A lysine projecting from a helix was the most distinctive residue of this site, with a cluster of antibody glutamates gathered around its positive charge. It belonged to the target, an ABM domain-containing protein from Comamonadaceae, and the binder was an antibody Fv. All structures and changes in binding described here came from computation, not experiment.

Target sequence: MRAVMVRYRVKPEMAAENERLVRAVYAELQAVKPAGLSYQTHKLADGVSFVHVAMYGDGVLESPLPGLTAFKAFTADIKARCDELPVTQELQPIGFFSSLS

Starting Fv: VH: DVQLQESGPGLVKPSQSLSLTCSVTGYSIDNSYEWSWIRQFPGNKLEWMGYISANGKTYFNPSLKSRFSITRDTSKNQFFLKLNSVTTEDTATYYCTREMPFSSAFDFWGQGTSVTVSS VL: DIQLTQTTSSLSASLGDRVTISCRASQDIRDYVNWYQQKPDGTVKLLIYYTSGLHSGVPSRFTASGSGRDYSLAISNLEQEDIATYFCQQSRNEPSTFGGGTKLEIK

Computed backbone of the complex, before any changes:
């Protein structure tokens, strides 16, 4: 199992647009339900900083995200939306628990 | 595994156009990565030339002005460089690359193809 | 454009040594620095992303650090396969730019 975190900060005037693009990704994920992916996105209290965490199950060699239509739309202009460009950090999974329904 | 391979002529005359092909295997260029051309001049200087994204959007190094274009053929999983009005200063080794999502690092490089611009 | 300067263009060391390669940016690049290895045959691979992130498959004897305008790559326990030219690259601003390279030779 492997995990990555991506963090970035958008321009204040682009925060609503960025959130809209991310919500479209989650709508597509709910329809496609790709196997072996745990994915979450959070907006920080400043209203402009975003954190994405992806976890991939064993045997998932390639992320299913880059092939999603909404993900292409989200990423196409992300640099132009940002005050602080995205940073990717590989994570070592230590634990995972969810009882949310 | 992802592999990139450049192909095209090794010799081009001044004032003509340079055309190169990058063939990609093991990954679809229609995904949300950026597909770039980078060249290396004699003396080792590397220059990022530009990219084409999954949506077909392009961005070019201003140093190339309007001389440069990138196109793609997703059915063949290839993308292309065209550089017009070449001079001897365009003599370089040309690489095609993939840019990692969200880090702007080039994680896969082709083997490079040497191009000489000479009479 | 942001300029990256690798003041040492060539460096010679012995097997087992530790070497450090420097990269200085013309302005603060906020840790947006990547490092590449180019072998003598022209093959290029990514070593380090975002100042210190080790790319998959890269030996842990490669490390990197820095902040602001000043960044470095360190190679410990030099091996014959480390004969290469090493480049820094900034991704803070487009166009992305590269340092001039530092050629490492084993004496």
């Amino acid at each position: 199992m492997r995990a990555v975190m991506v963090r970035y900060r958008v321009k204040p005037e682009m925060a609503a647009e960025n959130e809209r693009l991310v919500r479209a990704v989650y709508a597509e994920l709910q329809a496609v339900k790709p196997a072996g992916l745990s994915y979450q996105t959070h907006k920080l209290a400043d209203g402009v900083s975003f954190v994405h965490v992806a976890m991939y199950g064993d045997g998932v060699l390639e992320s299913p995200l880059p092939g999603l239509t909404a993900f292409k739309a989200f990423t196409a202009d992300i640099k132009a939306r940002c005050d602080e460009l995205p940073v990717t950090q590989e994570l070592q999974p230590i634990g995972f628990f969810s009882s949310l329904s | 595994d992802v592999q990139l391979q450049e192909s095209g002529p090794g010799l081009v005359k001044p004032s003509q156009s340079l055309s190169l092909t990058c063939s990609v295997t093991g990954y679809s260029i229609d995904n949300s990565y950026e597909w770039s051309w980078i060249r290396q001049f004699p003396g080792n200087k590397l220059e990022w030339m530009g990219y084409i994204s999954a949506n077909g959007k392009t961005y070019f190094n201003p140093s190339l002005k309007s001389r440069f274009s990138i196109t793609r053929d997703t059915s063949k999983n290839q993308f292309f460089l065209k550089l017009n009005s070449v001079t001897t200063e365009d003599t370089a080794t040309y690489y095609c690359t993939r840019e990692m999502p969200f880090s702007s690092a080039f994680d896969f490089w082709g083997q490079g193809t040497s191009v000489t611009v000479s009479s | 454009d942001i300029q990256l300067t690798q003041t040492t263009s060539s460096l010679s060391a012995s097997l087992g040594d530790r070497v450090t390669i420097s990269c200085r940016a013309s302005q603060d690049i906020r840790d947006y620095v990547n490092w590449y290895q180019q072998k003598p045959d022209g093959t290029v691979k990514l070593l380090i992303y975002y100042t210190s992130g080790l790319h998959s498959g890269v030996p842990s004897r490669f490390t990197a650090s820095g902040s602001g305008r000043d960044y470095s790559l360190a190679i410990s326990n030099l091996e014959q396969e480390d004969i290469a030219t090493y480049f820094c690259q900034q991704s803070r601003n487009e166009p992305s730019t590269f340092g001039g390279g530092t050629k490492l030779e084993i004496k």

Residues are numbered sequentially along each chain. Binder residues carry VH or VL, and unprefixed residues belong to the target. The lysine, K79, formed salt bridges with VH E34, VH E99 and VL E94. CDR-H1 lay against P66, F71 and K72, CDR-H3 reached a hydrophobic patch around V6 and I78, and VL covered E84, L85 and V87. Each variant was compared with the reference, the best design up to that point, which was initially the starting Fv.

VH F102->P, in CDR-H3, was predicted to impair binding. The phenylalanine had rested against V6, F71, F74, T75, I78 and P86, with a backbone hydrogen bond to T88. Proline, which is short and has no amide hydrogen, kept only V6 and P86. It probably left too much of the hydrophobic patch uncovered, and the reference stood.

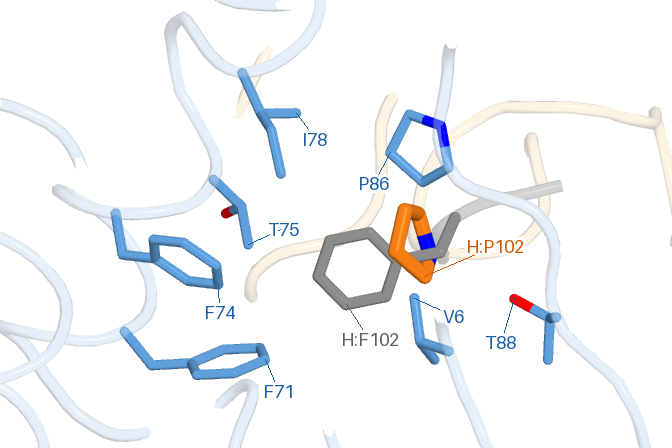
VH F102->P beside V6, F71, I78 and P86, with the old side chain in gray, the new one in orange and target residues in blue. Only one of the repeated predictions is pictured each time, with dashes for its possible hydrogen bonds; a bond that most other predictions lack is treated as absent in the text.

With VL S91->Y, in CDR-L3, the Fv was expected to be a stronger binder. Serine had only grazed L85, and tyrosine brushed both L85 and P86, while the backbone hydrogen bond from VH F102 to T88 disappeared. A larger side chain may have suited this nonpolar stretch of loop, but such faint contacts did not really explain the gain. This variant became the reference.

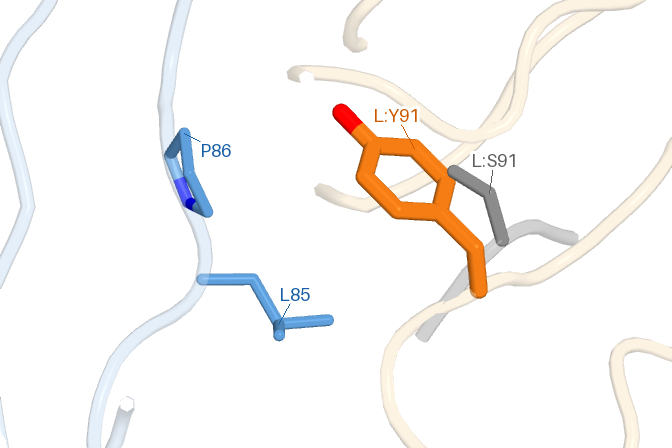
VL S91->Y near L85 and P86.

VH S104->L, in CDR-H3, left predicted binding about the same. Serine's hydrogen bond to K79 gave way to leucine packing against K79 and L85. VL Y91 also settled against L85, and VH F102 regained its bond to T88. The polar loss and these gains may have balanced, and the substitution was not kept.

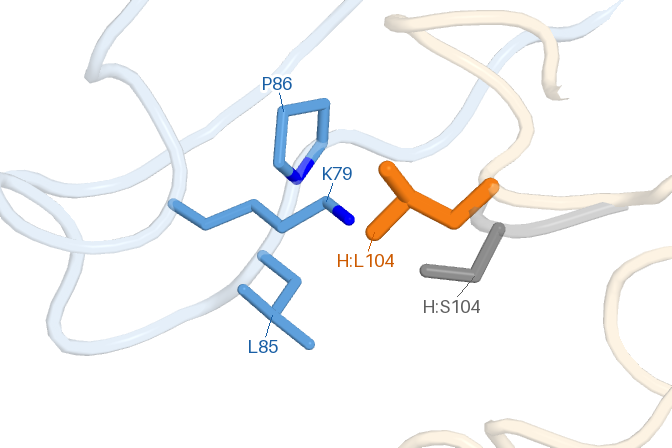
VH S104->L with K79, L85 and P86.

A variant combining VH D30->S, VH Y51->H, VH S104->A and VL Y91->F was expected to be a far weaker binder. In CDR-H1, VH S30 lost the aspartate's salt bridge and backbone hydrogen bond to K72. Nearby, VH N31 slipped off P66, and VH S32 lost its backbone bond to P66 and its packing on K72. VH A104 could not hydrogen-bond to K79, which VH H51 merely skimmed, as the tyrosine had.

New contacts, including those of VL F91 with L85 and V87, did not compensate. Loosening of CDR-H1 was a plausible cause, although no single substitution could be blamed. The reference was unchanged.

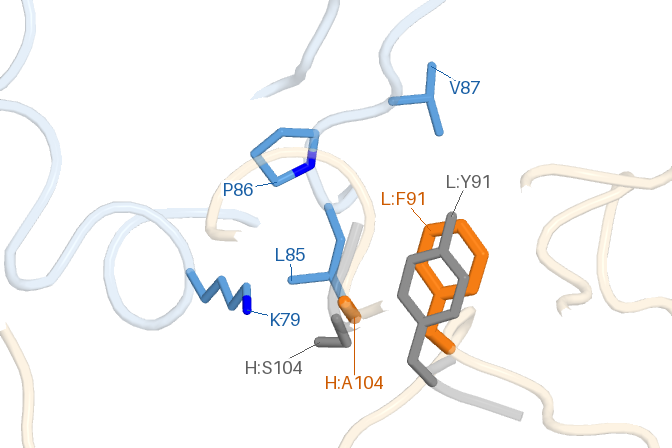
VL Y91->F and VH S104->A among K79, L85, P86 and V87.

Together, VH Y51->S, VH S53->Y, VH E99->W and VH F102->Y were predicted to impair binding. In CDR-H2, VH S51 lost a marginal contact with K79, while VH Y53 gained a hydrogen bond to T75 and packing against T75 and A76. VH W99 lay against K79 in place of a salt bridge, and VH S104 switched its hydrogen bond from K79 to the backbone of P86.

VH Y102 kept V6 and F71 and bonded to T88 through its backbone, but lost F74, T75, I78 and P86. Fewer polar partners for the lysine and poorer coverage of the patch could both have contributed. The set was dropped.

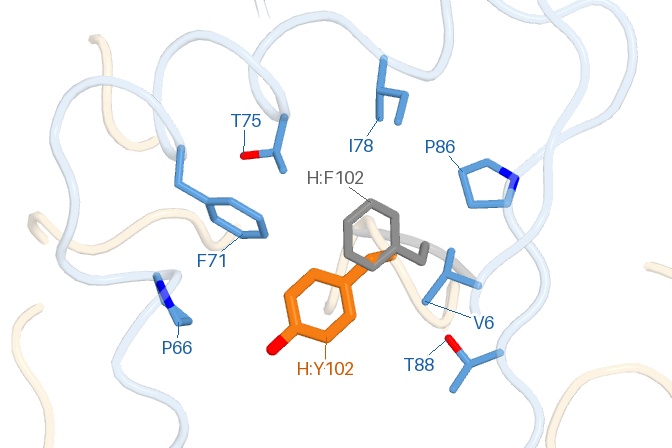
VH F102->Y with V6, F71, I78, P86 and T88.

VH D30->Y, VH N55->Q, VH S104->R and VL Y91->V gave what was expected to be a far weaker binder. The original residues had touched K72, A76, K79 and the L85 region, respectively, but the variant could not be placed reliably on the target, so its contacts were unknown. Removing an acid beside K72 and adding a positive charge beside K79 may have been unfavorable. None of these substitutions was retained.

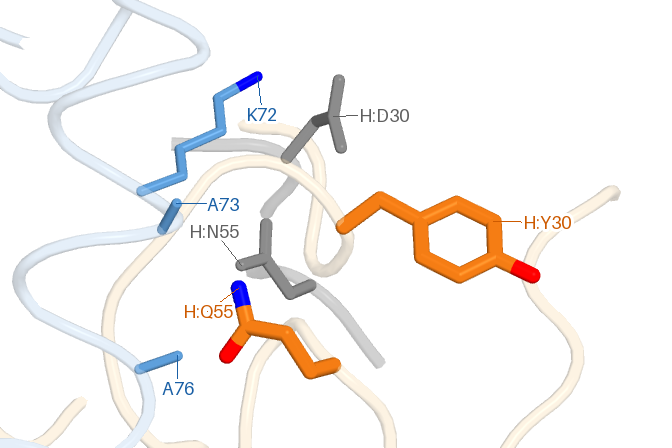
VH N55->Q and VH D30->Y shown with K72, A73 and A76.

Predicted binding hardly moved with VH E34->P, in CDR-H1. The glutamate's salt bridge to K79 vanished and proline made no lasting contact, while VH F102 recovered its backbone bond to T88. The remaining glutamates may have been enough to satisfy the lysine. The reference kept VH E34.

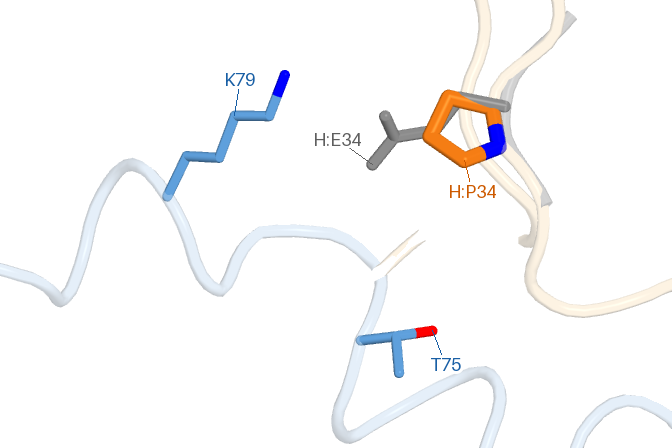
VH E34->P near T75 and K79.

The combination of VH S32->A, VH S53->N, VH N55->L and VH F102->L was predicted to improve binding. VH A32 preserved the serine's backbone bond to P66 and its packing against P66, F71 and K72. VH N53, like the serine before it, only grazed A76. VH L55 extended the asparagine's contact with A76 to K72, whose long aliphatic stem suits a nonpolar neighbor.

VH L102 gave up F71, F74 and T75 but held V6, I78 and P86, suggesting that the patch did not require an aromatic ring. Elsewhere, VL Y91 closed onto L85, and VH K57 stopped packing against D77. The gain could not be assigned to any one substitution, and all four entered the reference.

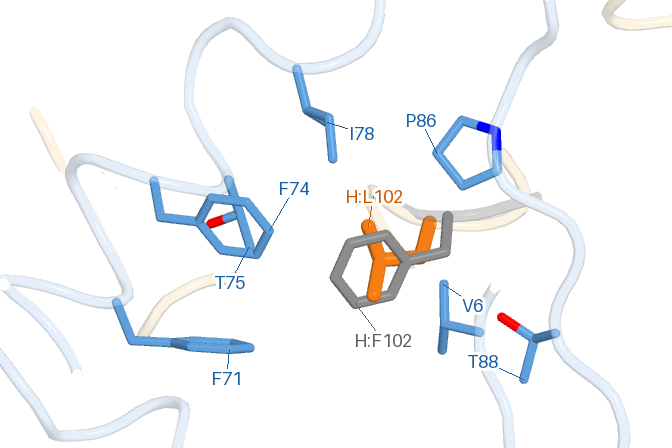
VH F102->L with V6, F71, T75, I78 and P86.

VH P101->T, in CDR-H3, made no appreciable difference to predicted binding. Threonine leaned on T75 as proline had, although VL Y91 lost its packing against L85. Either small side chain seemed adequate against the helix, and proline stayed.

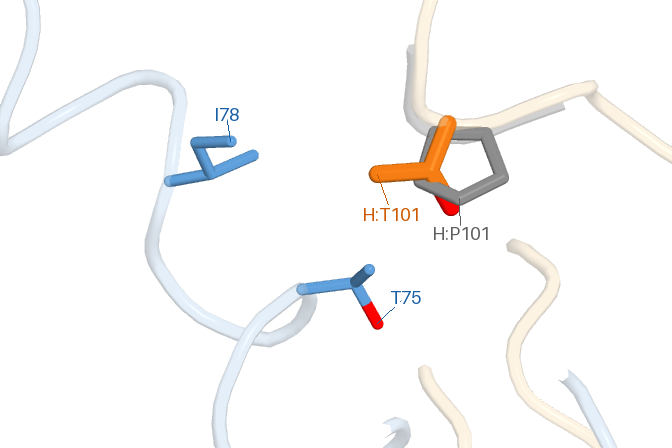
VH P101->T next to T75 and I78.

Introduced into the current reference, VH S104->L was predicted to improve binding. Leucine again exchanged the hydrogen bond to K79 for packing against K79 and L85, where it could cover the lysine's stem and a nonpolar side chain together. The same substitution had been neutral earlier, so its value probably depended on the intervening changes, perhaps the nearby VH L102. The contacts did not reveal how. It was carried forward.

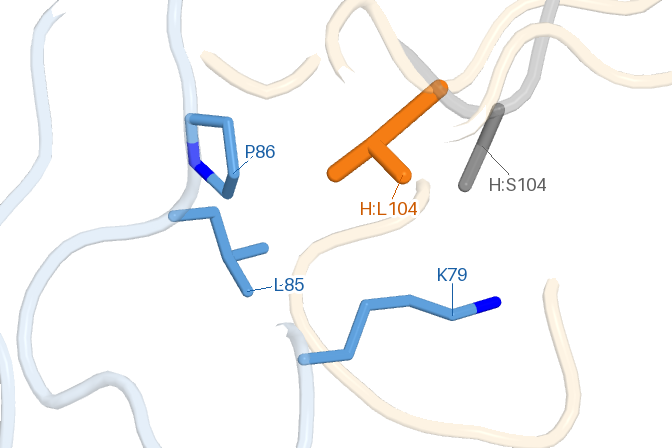
VH S104->L alongside K79, L85 and P86.

VH M100->R, in CDR-H3, was expected to give neither a stronger nor a weaker binder. Neither residue made persistent contact with the target, which probably explained the indifference to added charge. Methionine remained.

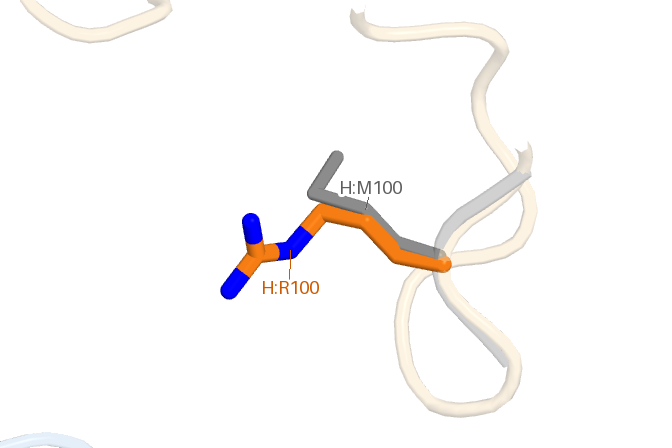
VH M100->R, with no target residue close enough to be drawn.

After VH K57->R, in CDR-H2, predicted binding was essentially unchanged. Arginine reproduced the lysine's salt bridge with D77, so either positive group appeared to serve. The reference was left as it was.

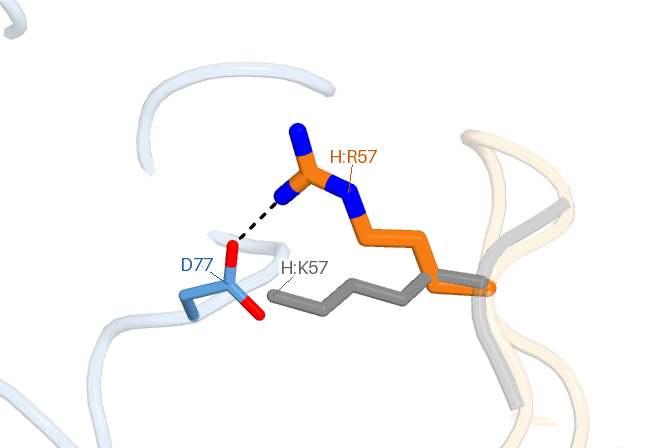
VH K57->R opposite D77.

VL E94->D, in CDR-L3, was also predicted to have little effect on binding. Aspartate, shorter by a methylene, lost the salt bridge to K79 and found no other steady partner. As with VH E34, one acid seemed dispensable while the others remained. The substitution was not adopted.

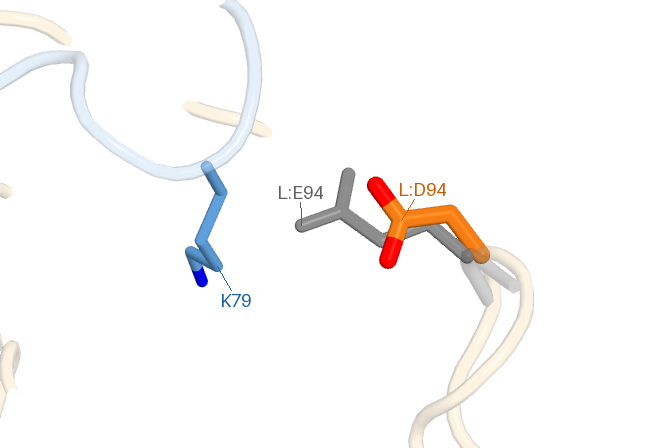
VL E94->D near K79.

VH P101->T, now in the presence of VH L104, again left predicted binding level. Contact with T75 persisted, and VH Y51 gained packing against K79 without evident benefit. Proline was retained.

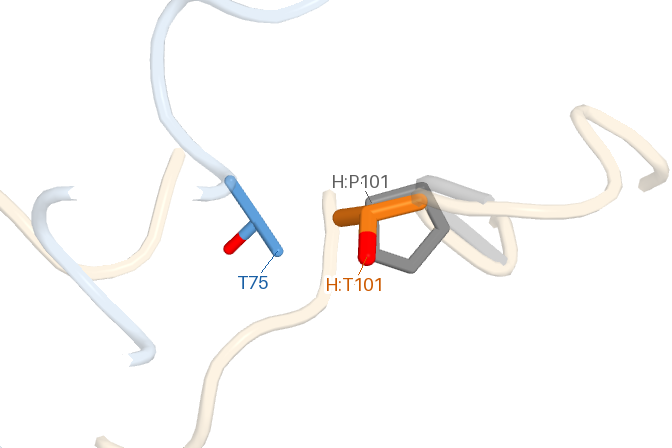
VH P101->T beside T75.

A variant carrying VH D30->E, VH Y51->S, VH N53->L and the framework substitution VL Y49->M was expected to be a weaker binder. VH E30 kept the backbone hydrogen bond to K72 but not the salt bridge. In the reference, VH Y51 had by now formed a hydrogen bond to K79, and VH N53 one to the backbone of A76. Both were lost, with VH L53 packing against A76 instead and VH L55 leaving it.

VL M49 brushed T88, where the tyrosine had brushed T88 and E90. The loss of polar contacts along the helix was a likely cause, though it could not be divided among the substitutions. The reference stood.

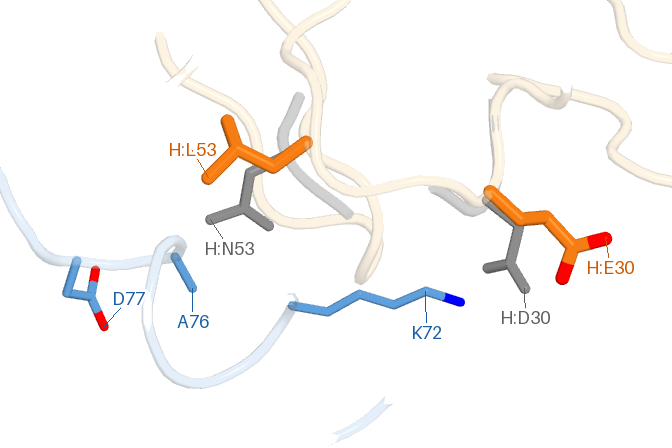
VH D30->E and VH N53->L with K72, A76 and D77.

The best design overall carried VH S32->A, VH S53->N, VH N55->L, VH F102->L, VH S104->L and VL S91->Y. It was expected to be a far stronger binder than the starting Fv, and its interface was modelled with confidence.

Final Fv: VH: DVQLQESGPGLVKPSQSLSLTCSVTGYSIDNAYEWSWIRQFPGNKLEWMGYINALGKTYFNPSLKSRFSITRDTSKNQFFLKLNSVTTEDTATYYCTREMPLSLAFDFWGQGTSVTVSS VL: DIQLTQTTSSLSASLGDRVTISCRASQDIRDYVNWYQQKPDGTVKLLIYYTSGLHSGVPSRFTASGSGRDYSLAISNLEQEDIATYFCQQYRNEPSTFGGGTKLEIK

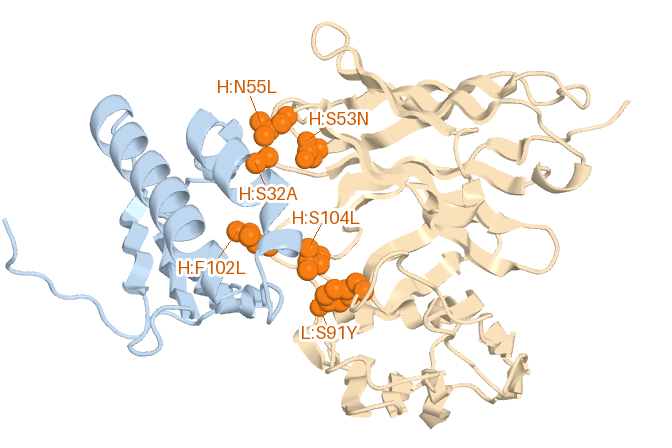
The final complex, with the target in pale blue, the binder in pale orange and side chains that differ from the start as orange spheres.

For this target, the predictions favored nonpolar packing bordered by complementary charges. The patch at V6, I78 and P86 was served by leucine or phenylalanine at VH 102. The L85 region favored tyrosine over serine at VL 91 and, in the later background, leucine at VH 104. Along the helix, the best design placed a small residue at VH 32 against P66 and F71, asparagine at VH 53 by A76, and leucine at VH 55 across K72 and A76, although these arrived together.

Among the charges, K72 was paired with aspartate at VH 30, D77 with lysine or arginine at VH 57, and E84 with VL R30. K79 was met by acids and VH Y51, and could spare VH E34 or VL E94 individually. The clearest thing to avoid was proline at VH 102. Replacing VH D30, VH Y51 or VH E99, or putting arginine at VH 104, also warranted caution, but the evidence came only from combined variants predicted to impair binding.